# A Minibinder for an NFACT RNA Binding Domain-Containing Protein, Edit by Edit

The target is an NFACT RNA binding domain-containing protein from Bacillota; the sequence shown may be only one domain of it.

Target sequence: MANFQKKLRKKQYWFHVKDIPGSHVILQTTEPTDAEIQEAAEIAAYYSKAQSSAHVQVDYVEVKRVKKPNGAKPGFVIYTGQNSIEVTPQPNKIDQMKL

Starting binder, a minibinder: QSNSYRVYVPLFRVGGRLIVAAFSNPPEEEKGKPKEFTKEDFEKLPKEVKEALKEIVKDNLDIEAFKKLDEIIQ

Predicted starting complex, target first:
């Protein structure tokens, strides 16, 4: 009976620079590739206070692990179980990926 | 000005996947200025991109920038 190719549930991965102001970057996919993770992290680093830095730490985690605490100011979130990747923003590469 | 709910939503296509960056107050940039995202910008998107963006927004309403984006695309 059951189809092994059960609906490929897309997951969402949240990316944000570590401990500094930046953007909330969402990658929606069933399985992220290493290249997709790298590129989403580069985007998060580019749209952040670390835009001109060479070694930017970016945290990423499934969005289900991202919460807004009660009473927190707008835009503030907490998250657990994250992975971290170090990237250098590449403006020309990012321009080529833009829609 | 500080009460302005401006949302900047650069969209990217990576390997056939949509990546969305959303923020309410963009950091200063050395390159180009981010463009505020409007209802008109949303309406111009291809149908499959609009549907994907709605899914992403619906699943991220805990994040203020996406909550504001939801209000724009209603």
């Amino acid at each position: 009976m059951a189809n092994f190719q059960k609906k490929l549930r897309k997951k969402q991965y949240w990316f944000h620079v570590k401990d500094i102001p930046g953007s909330h970057v969402i990658l929606q996919t069933t399985e992220p590739t290493d290249a997709e993770i790298q590129e989403a992290a580069e985007i998060a680093a580019y749209y952040s206070k670390a835009q001109s830095s060479a070694h930017v730490q970016v945290d990423y985690v499934e969005v289900k692990r991202v919460k807004k605490p009660n009473g927190a100011k707008p835009g503030f979130v907490i998250y657990t179980g994250q992975n971290s990747i170090e990237v250098t923003p590449q403006p020309n590469k990012i321009d080529q990926m833009k829609l | 000005q500080s009460n302005s709910y401006r949302v900047y939503v650069p969209l990217f296509r990576v390997g056939g996947r949509l990546i969305v960056a959303a923020f309410s107050n963009p950091p200063e940039e050395e390159k180009g200025k981010p463009k505020e995202f409007t209802k008109e910008d949303f309406e111009k998107l291809p149908k499959e991109v609009k549907e994907a963006l709605k899914e992403i927004v619906k699943d991220n309403l805990d994040i203020e920038a996406f909550k504001k984006l939801d209000e724009i695309i209603q």

Nothing here was measured in a laboratory: the structures and the outcomes alike were computed by a structure prediction model.

## The second strand and the loop after it

The first edit was in strand 2 of the binder: alanine 22 to glutamine. As long as it was included, the binder was predicted to underperform the running best, which at this point was the starting design. Ala22 had paired with the target's His24, backbone to backbone. In the modelled complex Gln22 lost that pairing and hydrogen-bonded to the target's Ser23 instead. A likely reading is that the new polar contact did not make up for the lost strand pairing. The starting design stayed the running best.

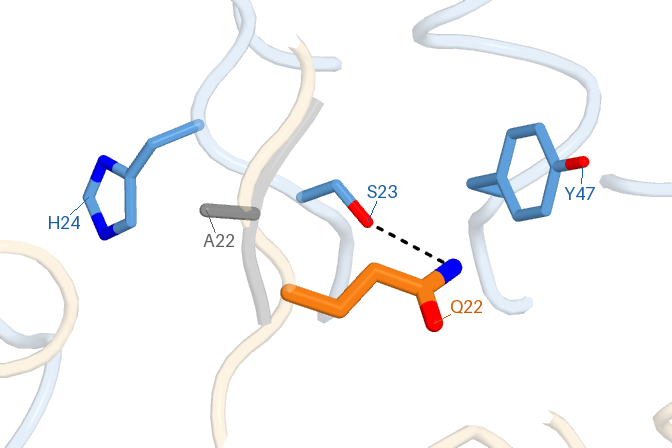
Close-up of alanine 22 to glutamine, with the old side chain in gray, the new one in orange and the target's Ser23, His24 and Tyr47 in blue. In every panel, a dashed line is a polar contact in that particular model; the description keeps to bonds found in a majority of the models.

The next step moved to the loop after strand 2, with glutamate 30 to isoleucine. With this edit, predicted binding came out stronger than for the running best. Glu30 had made only slight contact with the target's Gln51, whereas Ile30 packed against the target's Tyr47 and Ser48. Nearby, the binder's Glu29 now packed on the target's Lys49, and the backbone of Lys31 hydrogen-bonded to Gln51. The gain probably owes something to a greasy side chain finding the aromatic Tyr47. Ile30 was carried forward.

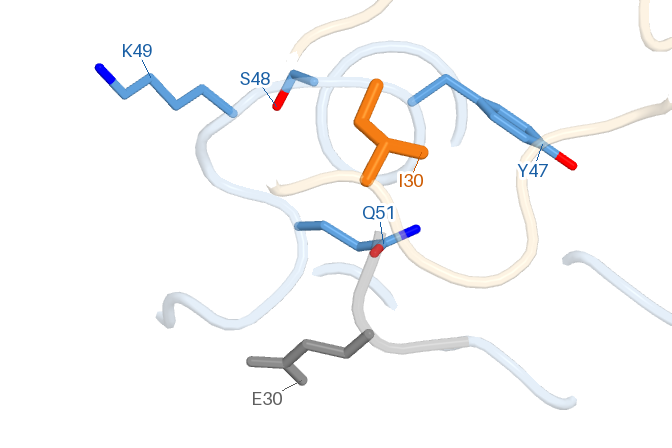
Close-up of glutamate 30 to isoleucine, the old binder laid onto the new pose, with the target's Tyr47, Ser48, Lys49 and Gln51.

Further along the same loop came proline 34 to tyrosine. Computed for this edit: about the same binding to the target. Pro34 had no steady contact, while Tyr34 packed on the target's Tyr47 and hydrogen-bonded both to that residue's backbone and to Ser23. Yet the binder's Phe23 and Ile30 no longer packed on Tyr47, and Lys31 lost its bond to Gln51. The new contacts may simply have replaced older ones. Pro34 was kept.

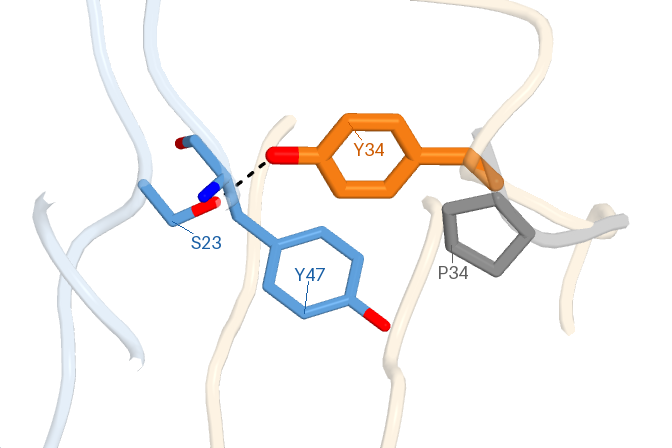
Close-up of proline 34 to tyrosine, with the target's Ser23 and Tyr47.

## The first two strands and the turn between them

Here three edits arrived together: phenylalanine 12 to tryptophan in strand 1, and arginine 17 to leucine and alanine 22 to tyrosine in strand 2. The binder with all three underperformed the running best by a wide margin in the prediction. Phe12 had packed on the target's Ile43, Tyr47, Ile94, Met97 and Lys98, and Ala22 had held its backbone pairing with His24; Arg17 had touched the target only lightly. With the edits in place, the model could not settle on a trustworthy arrangement, so there are no new contacts to interpret, and the blame cannot be divided among the three. None was kept.

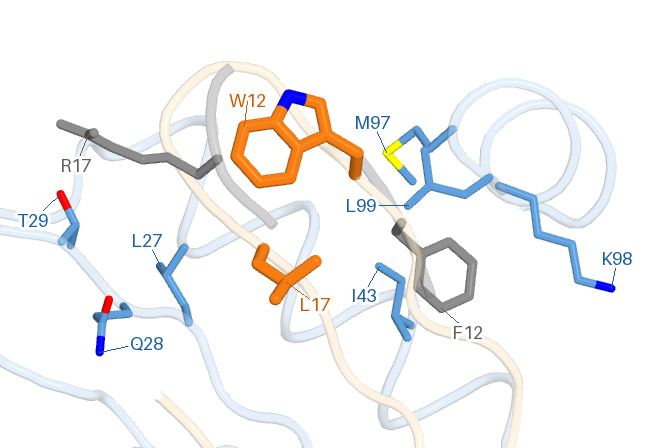
Close-up of phenylalanine 12 to tryptophan and arginine 17 to leucine, the variant laid onto the earlier design's pose, with the target's Leu27, Gln28, Thr29, Ile43, Met97, Lys98 and Leu99.

In the turn joining the two strands, the edit was glycine 15 to leucine. For this edit, the model expected binding to hold about level. Gly15 had no steady contact with the target, and Leu15 only grazed Ala35, Glu36 and Glu39. The binder's Arg17 did come to pack on the target's Glu36. A greasy side chain has little to gain beside charged glutamates, which may be why so little changed. Gly15 stayed.

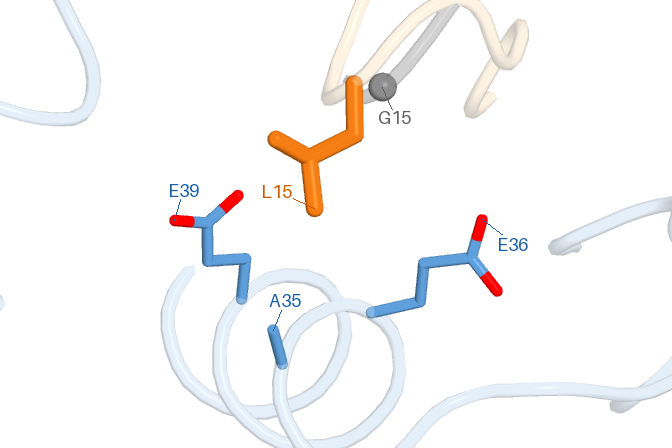
Close-up of glycine 15 to leucine, with the target's Ala35, Glu36 and Glu39.

Strand 2 then took three edits at once: isoleucine 19 to tyrosine, valine 20 to glutamine and alanine 22 to tyrosine. As long as they were included, the binder was predicted to fall far short of the running best. Before, Ile19 had packed on the target's Leu27, Ala40 and Ile43, while Val20 and Ala22 had paired through their backbones with Ile26 and His24. Afterwards the model again gave no dependable placement. Tyrosine 22 had also been present in the earlier triple, but neither set of edits isolates its effect. The running best was unchanged.

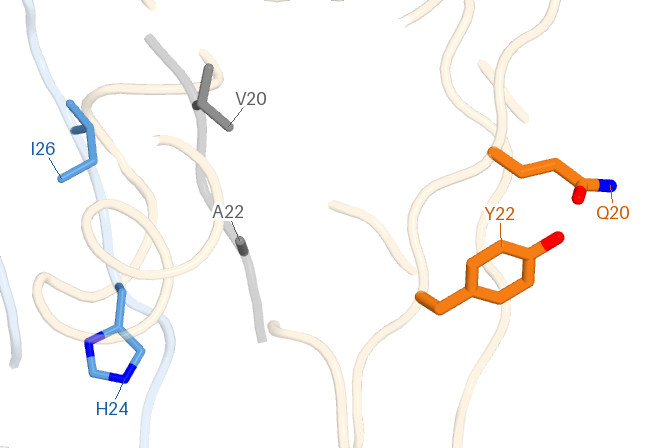
Close-up of alanine 22 to tyrosine and valine 20 to glutamine, the variant laid onto the earlier design's pose, with the target's His24 and Ile26.

Back in strand 1, the edit was arginine 13 to valine. With it, predicted binding came out stronger than for the running best. Arg13 had paired with the target's Met97 through its backbone and packed on Leu99. Val13 kept the pairing but not the packing, which the binder's Val49 took up from helix 2. Arg13 had shown no charged partner on the target, so losing its charge may have cost little; the contacts do not fully explain the gain. Val13 was carried forward.

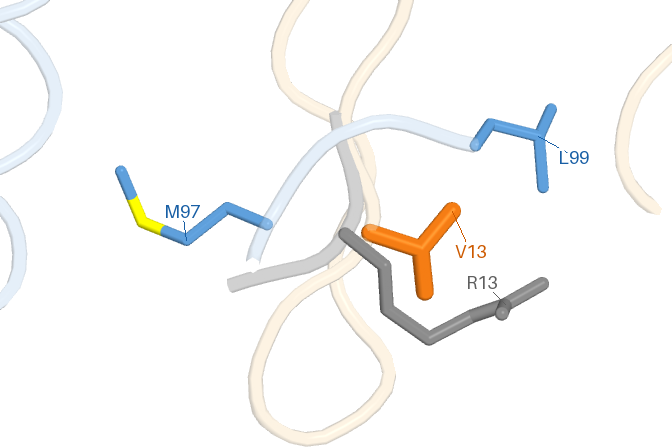
Close-up of arginine 13 to valine, with the target's Met97 and Leu99.

At the end of strand 2, the edit was phenylalanine 23 to glutamate. Computed for this edit: much weaker binding to the target. Phe23 had packed on the target's Ser23 and Tyr47. Glu23 packed on Gly22 and Ser23 and hydrogen-bonded to Ser23, but it no longer reached Tyr47. Losing an aromatic partner for that tyrosine is a plausible cause in this version of the binder. Phe23 was retained.

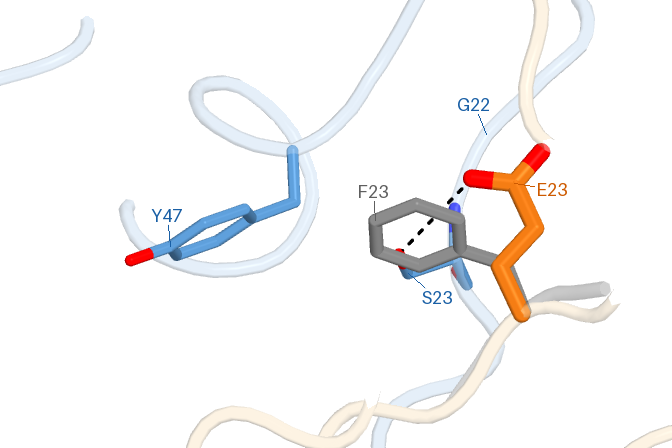
Close-up of phenylalanine 23 to glutamate, with the target's Gly22, Ser23 and Tyr47.

## The long loop and the strands again

In the loop after strand 2, lysine 31 was changed to glutamate. The binder with this edit underperformed the running best in the prediction. The backbone of residue 31 hydrogen-bonded to the target's Gln51 both before and after, so the side chain's own role is hard to see. The one listed loss was elsewhere: the binder's Asp62 no longer hydrogen-bonded to the backbone of the target's Lys68. That is thin evidence for a cause. Lys31 stayed.

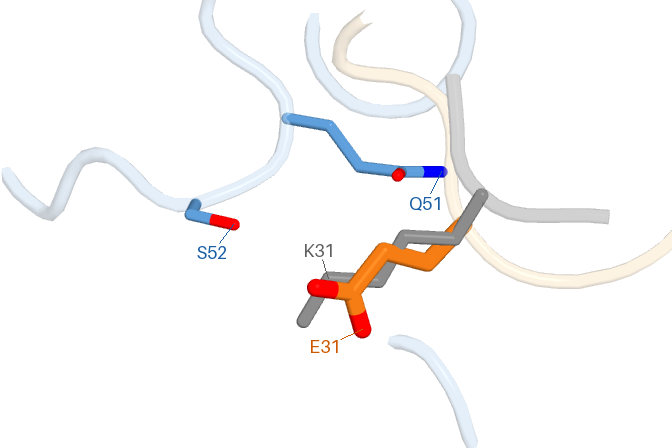
Close-up of lysine 31 to glutamate, with the target's Gln51 and Ser52.

At the start of strand 1 came proline 10 to glutamate. For this edit, the model expected binding to rise. Pro10 had packed on the target's Tyr47. Glu10 kept that contact and added a salt bridge with the target's Lys98. Opposite charges attract, so a negative side chain beside this lysine is a reasonable explanation. Glu10 joined the running best.

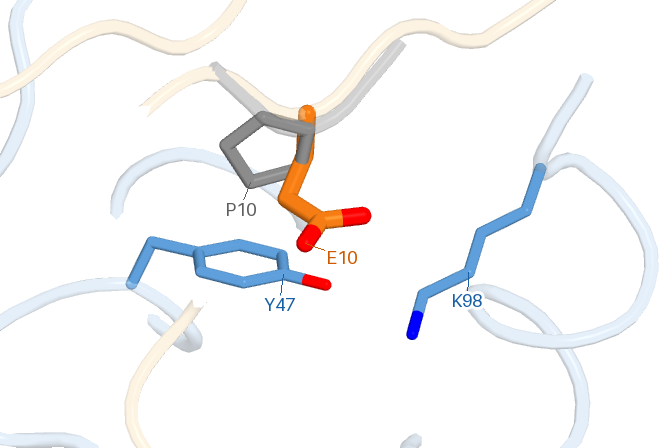
Close-up of proline 10 to glutamate, with the target's Tyr47 and Lys98.

Arginine 17 to leucine, in strand 2, was now tried by itself. As long as it was included, the binder was predicted to track the running best closely. Arg17 had hydrogen-bonded to the target's Thr29 and formed a salt bridge with Glu36. Leu17 gave those up and packed on Leu27 and Glu36. Greasy contact seems to have offset the lost polar contact. Arg17 was kept.

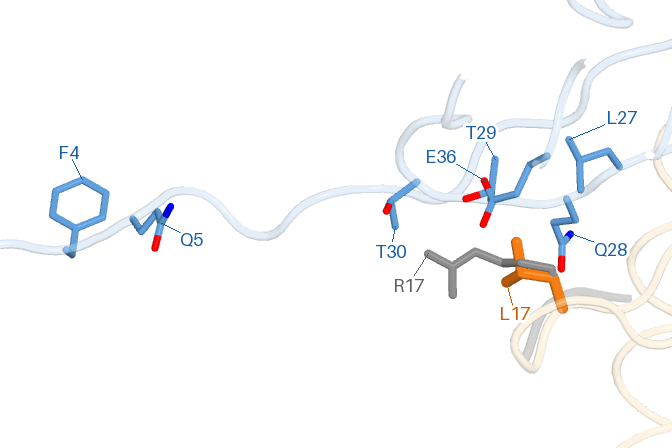
Close-up of arginine 17 to leucine, with the target's Phe4, Gln5, Leu27, Gln28, Thr29, Thr30 and Glu36.

Also in strand 2, the next edit was alanine 21 to isoleucine. With it, predicted binding came out far weaker than for the running best. Ala21 had only brushed the target's Ser23, His24, Val25 and Ile43. Ile21 packed on Ser23, Val25 and Tyr47, yet the binder's Asp62 lost its contacts with Lys68. More contact at the edited position did not mean a better design; the added bulk may have been poorly tolerated. Ala21 remained.

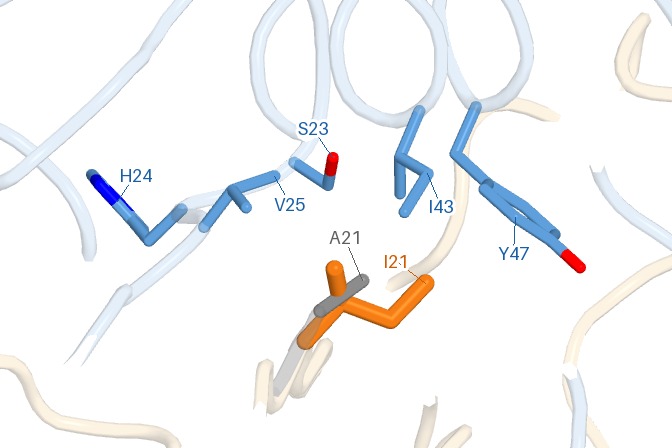
Close-up of alanine 21 to isoleucine, with the target's Ser23, His24, Val25, Ile43 and Tyr47.

The same position was then changed from alanine 21 to tyrosine. Computed for this edit: much weaker binding to the target. Tyr21 packed on the same target residues as Ile21 had, Ser23, Val25 and Tyr47. This time the binder's Phe23 lost its packing on Tyr47, and Ile30 its packing on Ser48. A second large side chain with a similar result supports the idea that size is the problem here. Ala21 remained in place.

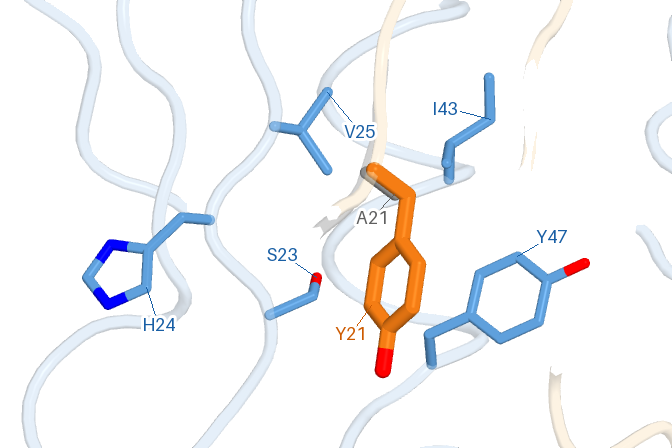
Close-up of alanine 21 to tyrosine, with the target's Ser23, His24, Val25, Ile43 and Tyr47.

## The second helix and the loop that follows

In helix 2, the edit was glutamate 55 to valine. The binder with this edit roughly matched the running best in the prediction. Glu55 had hydrogen-bonded to the target's Gln28; Val55 only skimmed Gln28 and Gln12. The binder's Arg17 also lost its contacts with Thr29. The model therefore seems to place little weight on these polar contacts. Glu55 was kept.

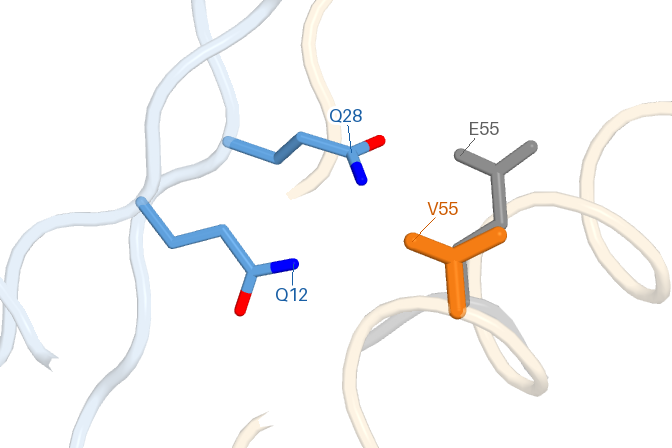
Close-up of glutamate 55 to valine, with the target's Gln12 and Gln28.

In the loop after helix 2, aspartate 62 was changed to methionine. For this edit, the model expected binding to hold about level. Asp62 had packed on the target's Lys67 and Lys68 and hydrogen-bonded to the backbone of Lys68. Met62 packed on Val66 instead. A greasy contact in place of a polar one may account for the even result. Asp62 stayed.

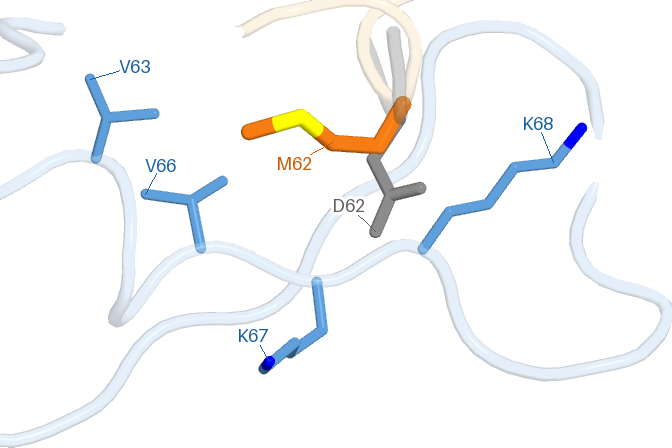
Close-up of aspartate 62 to methionine, with the target's Val63, Val66, Lys67 and Lys68.

Helix 2 was revisited with glutamate 55 to lysine. As long as it was included, the binder was predicted to stay about level with the running best. Lys55, like Val55, lost the hydrogen bond to the target's Gln28. Elsewhere, the binder's Arg17 exchanged its bond to Thr29 for a salt bridge with Glu39, and Lys33 took over contact with Gln51 as Lys31 let go. Since negative, greasy and positive side chains all came out alike, charge at position 55 appears to matter little. Glu55 was kept.

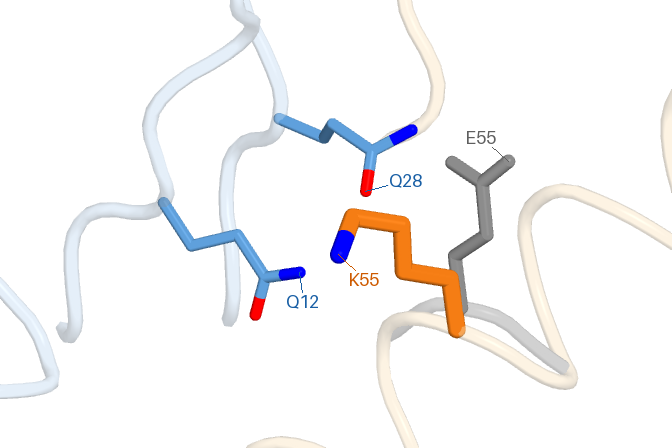
Close-up of glutamate 55 to lysine, with the target's Gln12 and Gln28.

## Strands and helices together

Three edits came together next: isoleucine 19 to valine and phenylalanine 23 to glutamate in strand 2, and aspartate 59 to glutamate in helix 2. With all three, predicted binding came out stronger than for the running best. Val19 kept its packing on the target's Leu27 but lost Ala40 and Ile43. Glu23 packed on Ser23 but gave up Gly22 and Tyr47. Glu59 still packed on Gln12, without Asp59's hydrogen bond. These losses do not explain the gain, and no single edit can be credited. Glutamate 23 alone had looked much worse, but that was before Glu10 was in place and without the two partner edits. All three were carried forward.

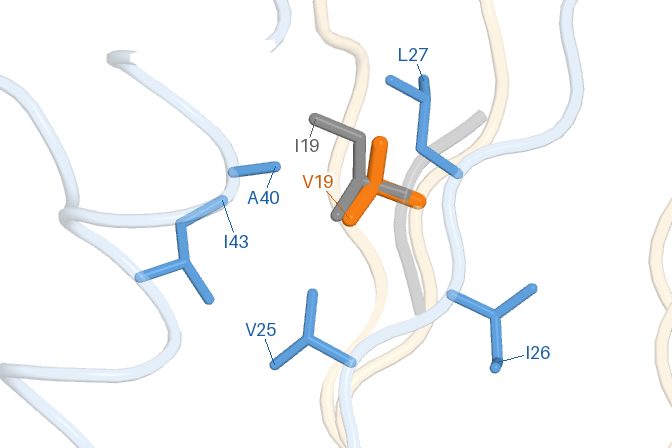
Close-up of isoleucine 19 to valine, with the target's Val25, Ile26, Leu27, Ala40 and Ile43.

Another three followed: valine 13 to phenylalanine in strand 1, glutamate 59 to threonine in helix 2 and phenylalanine 66 to valine in helix 3. Computed for this set: weaker binding to the target. Phe13 kept its backbone pairing with the target's Met97 and packed on Leu99, and Thr59 hydrogen-bonded to Gln12. Val66, however, lost Phe66's packing on Ile26. That loss may have contributed, but the edits were not separated. The running best stood unchanged.

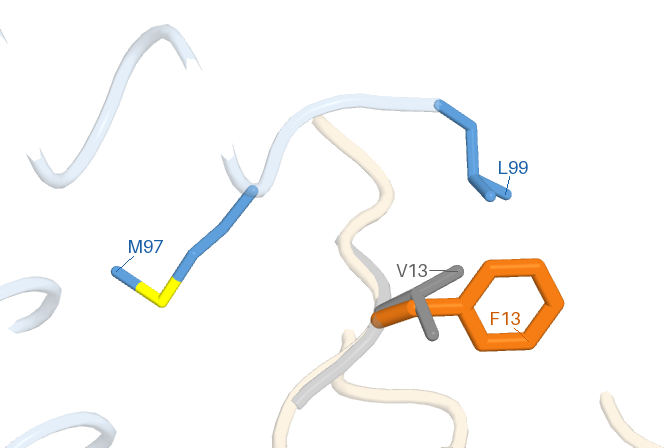
Close-up of valine 13 to phenylalanine, with the target's Met97 and Leu99.

The overall best was therefore the design carrying Glu10, Val13, Val19, Glu23, Ile30 and Glu59, predicted to bind far better than the starting design.

Final binder: QSNSYRVYVELFVVGGRLVVAAESNPPEEIKGKPKEFTKEDFEKLPKEVKEALKEIVKENLDIEAFKKLDEIIQ

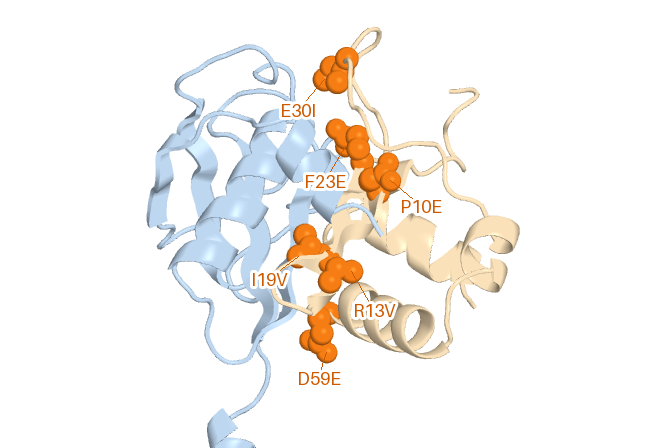
The whole final complex, target pale blue and binder pale orange, with the side chains that differ from the start as orange spheres.

## What this target wants from a binder

The predictions favor two binder strands that pair with the target through their backbones: Leu11 and Val13 with the target's Leu99 and Met97, and Val20 and Ala22 with its Ile26 and His24. Between these, Phe12 fills a greasy patch formed by Ile43, Tyr47, Ile94 and Met97. It was changed only alongside other edits, so its importance is inferred from its contacts.

Position 10 favors a negative side chain near the target's Lys98, and position 30 a greasy one near Tyr47 and Ser48. Position 13 favored valine over arginine; phenylalanine there was tested only within a weaker set. Position 21 should stay small, as both larger side chains were predicted to do much worse. At position 22, glutamine disrupted the pairing, and tyrosine appeared only in failed combinations, so alanine is the safer choice. Lysine is favored over glutamate at 31, for reasons the contacts leave unclear.

Positions 15, 17, 34, 55 and 62 tolerated the single changes tried. Position 23 depends on its surroundings: glutamate looked poor alone but was part of a favored set. On the helical side, Ile56 and Phe66 pack on the target's Ile26, and keeping them greasy is sensible, though Phe66 was never tested alone and Ile56 not at all.

The main things to avoid are bulk at position 21 and anything that breaks the strand pairing. A new contact is no guarantee of a better prediction.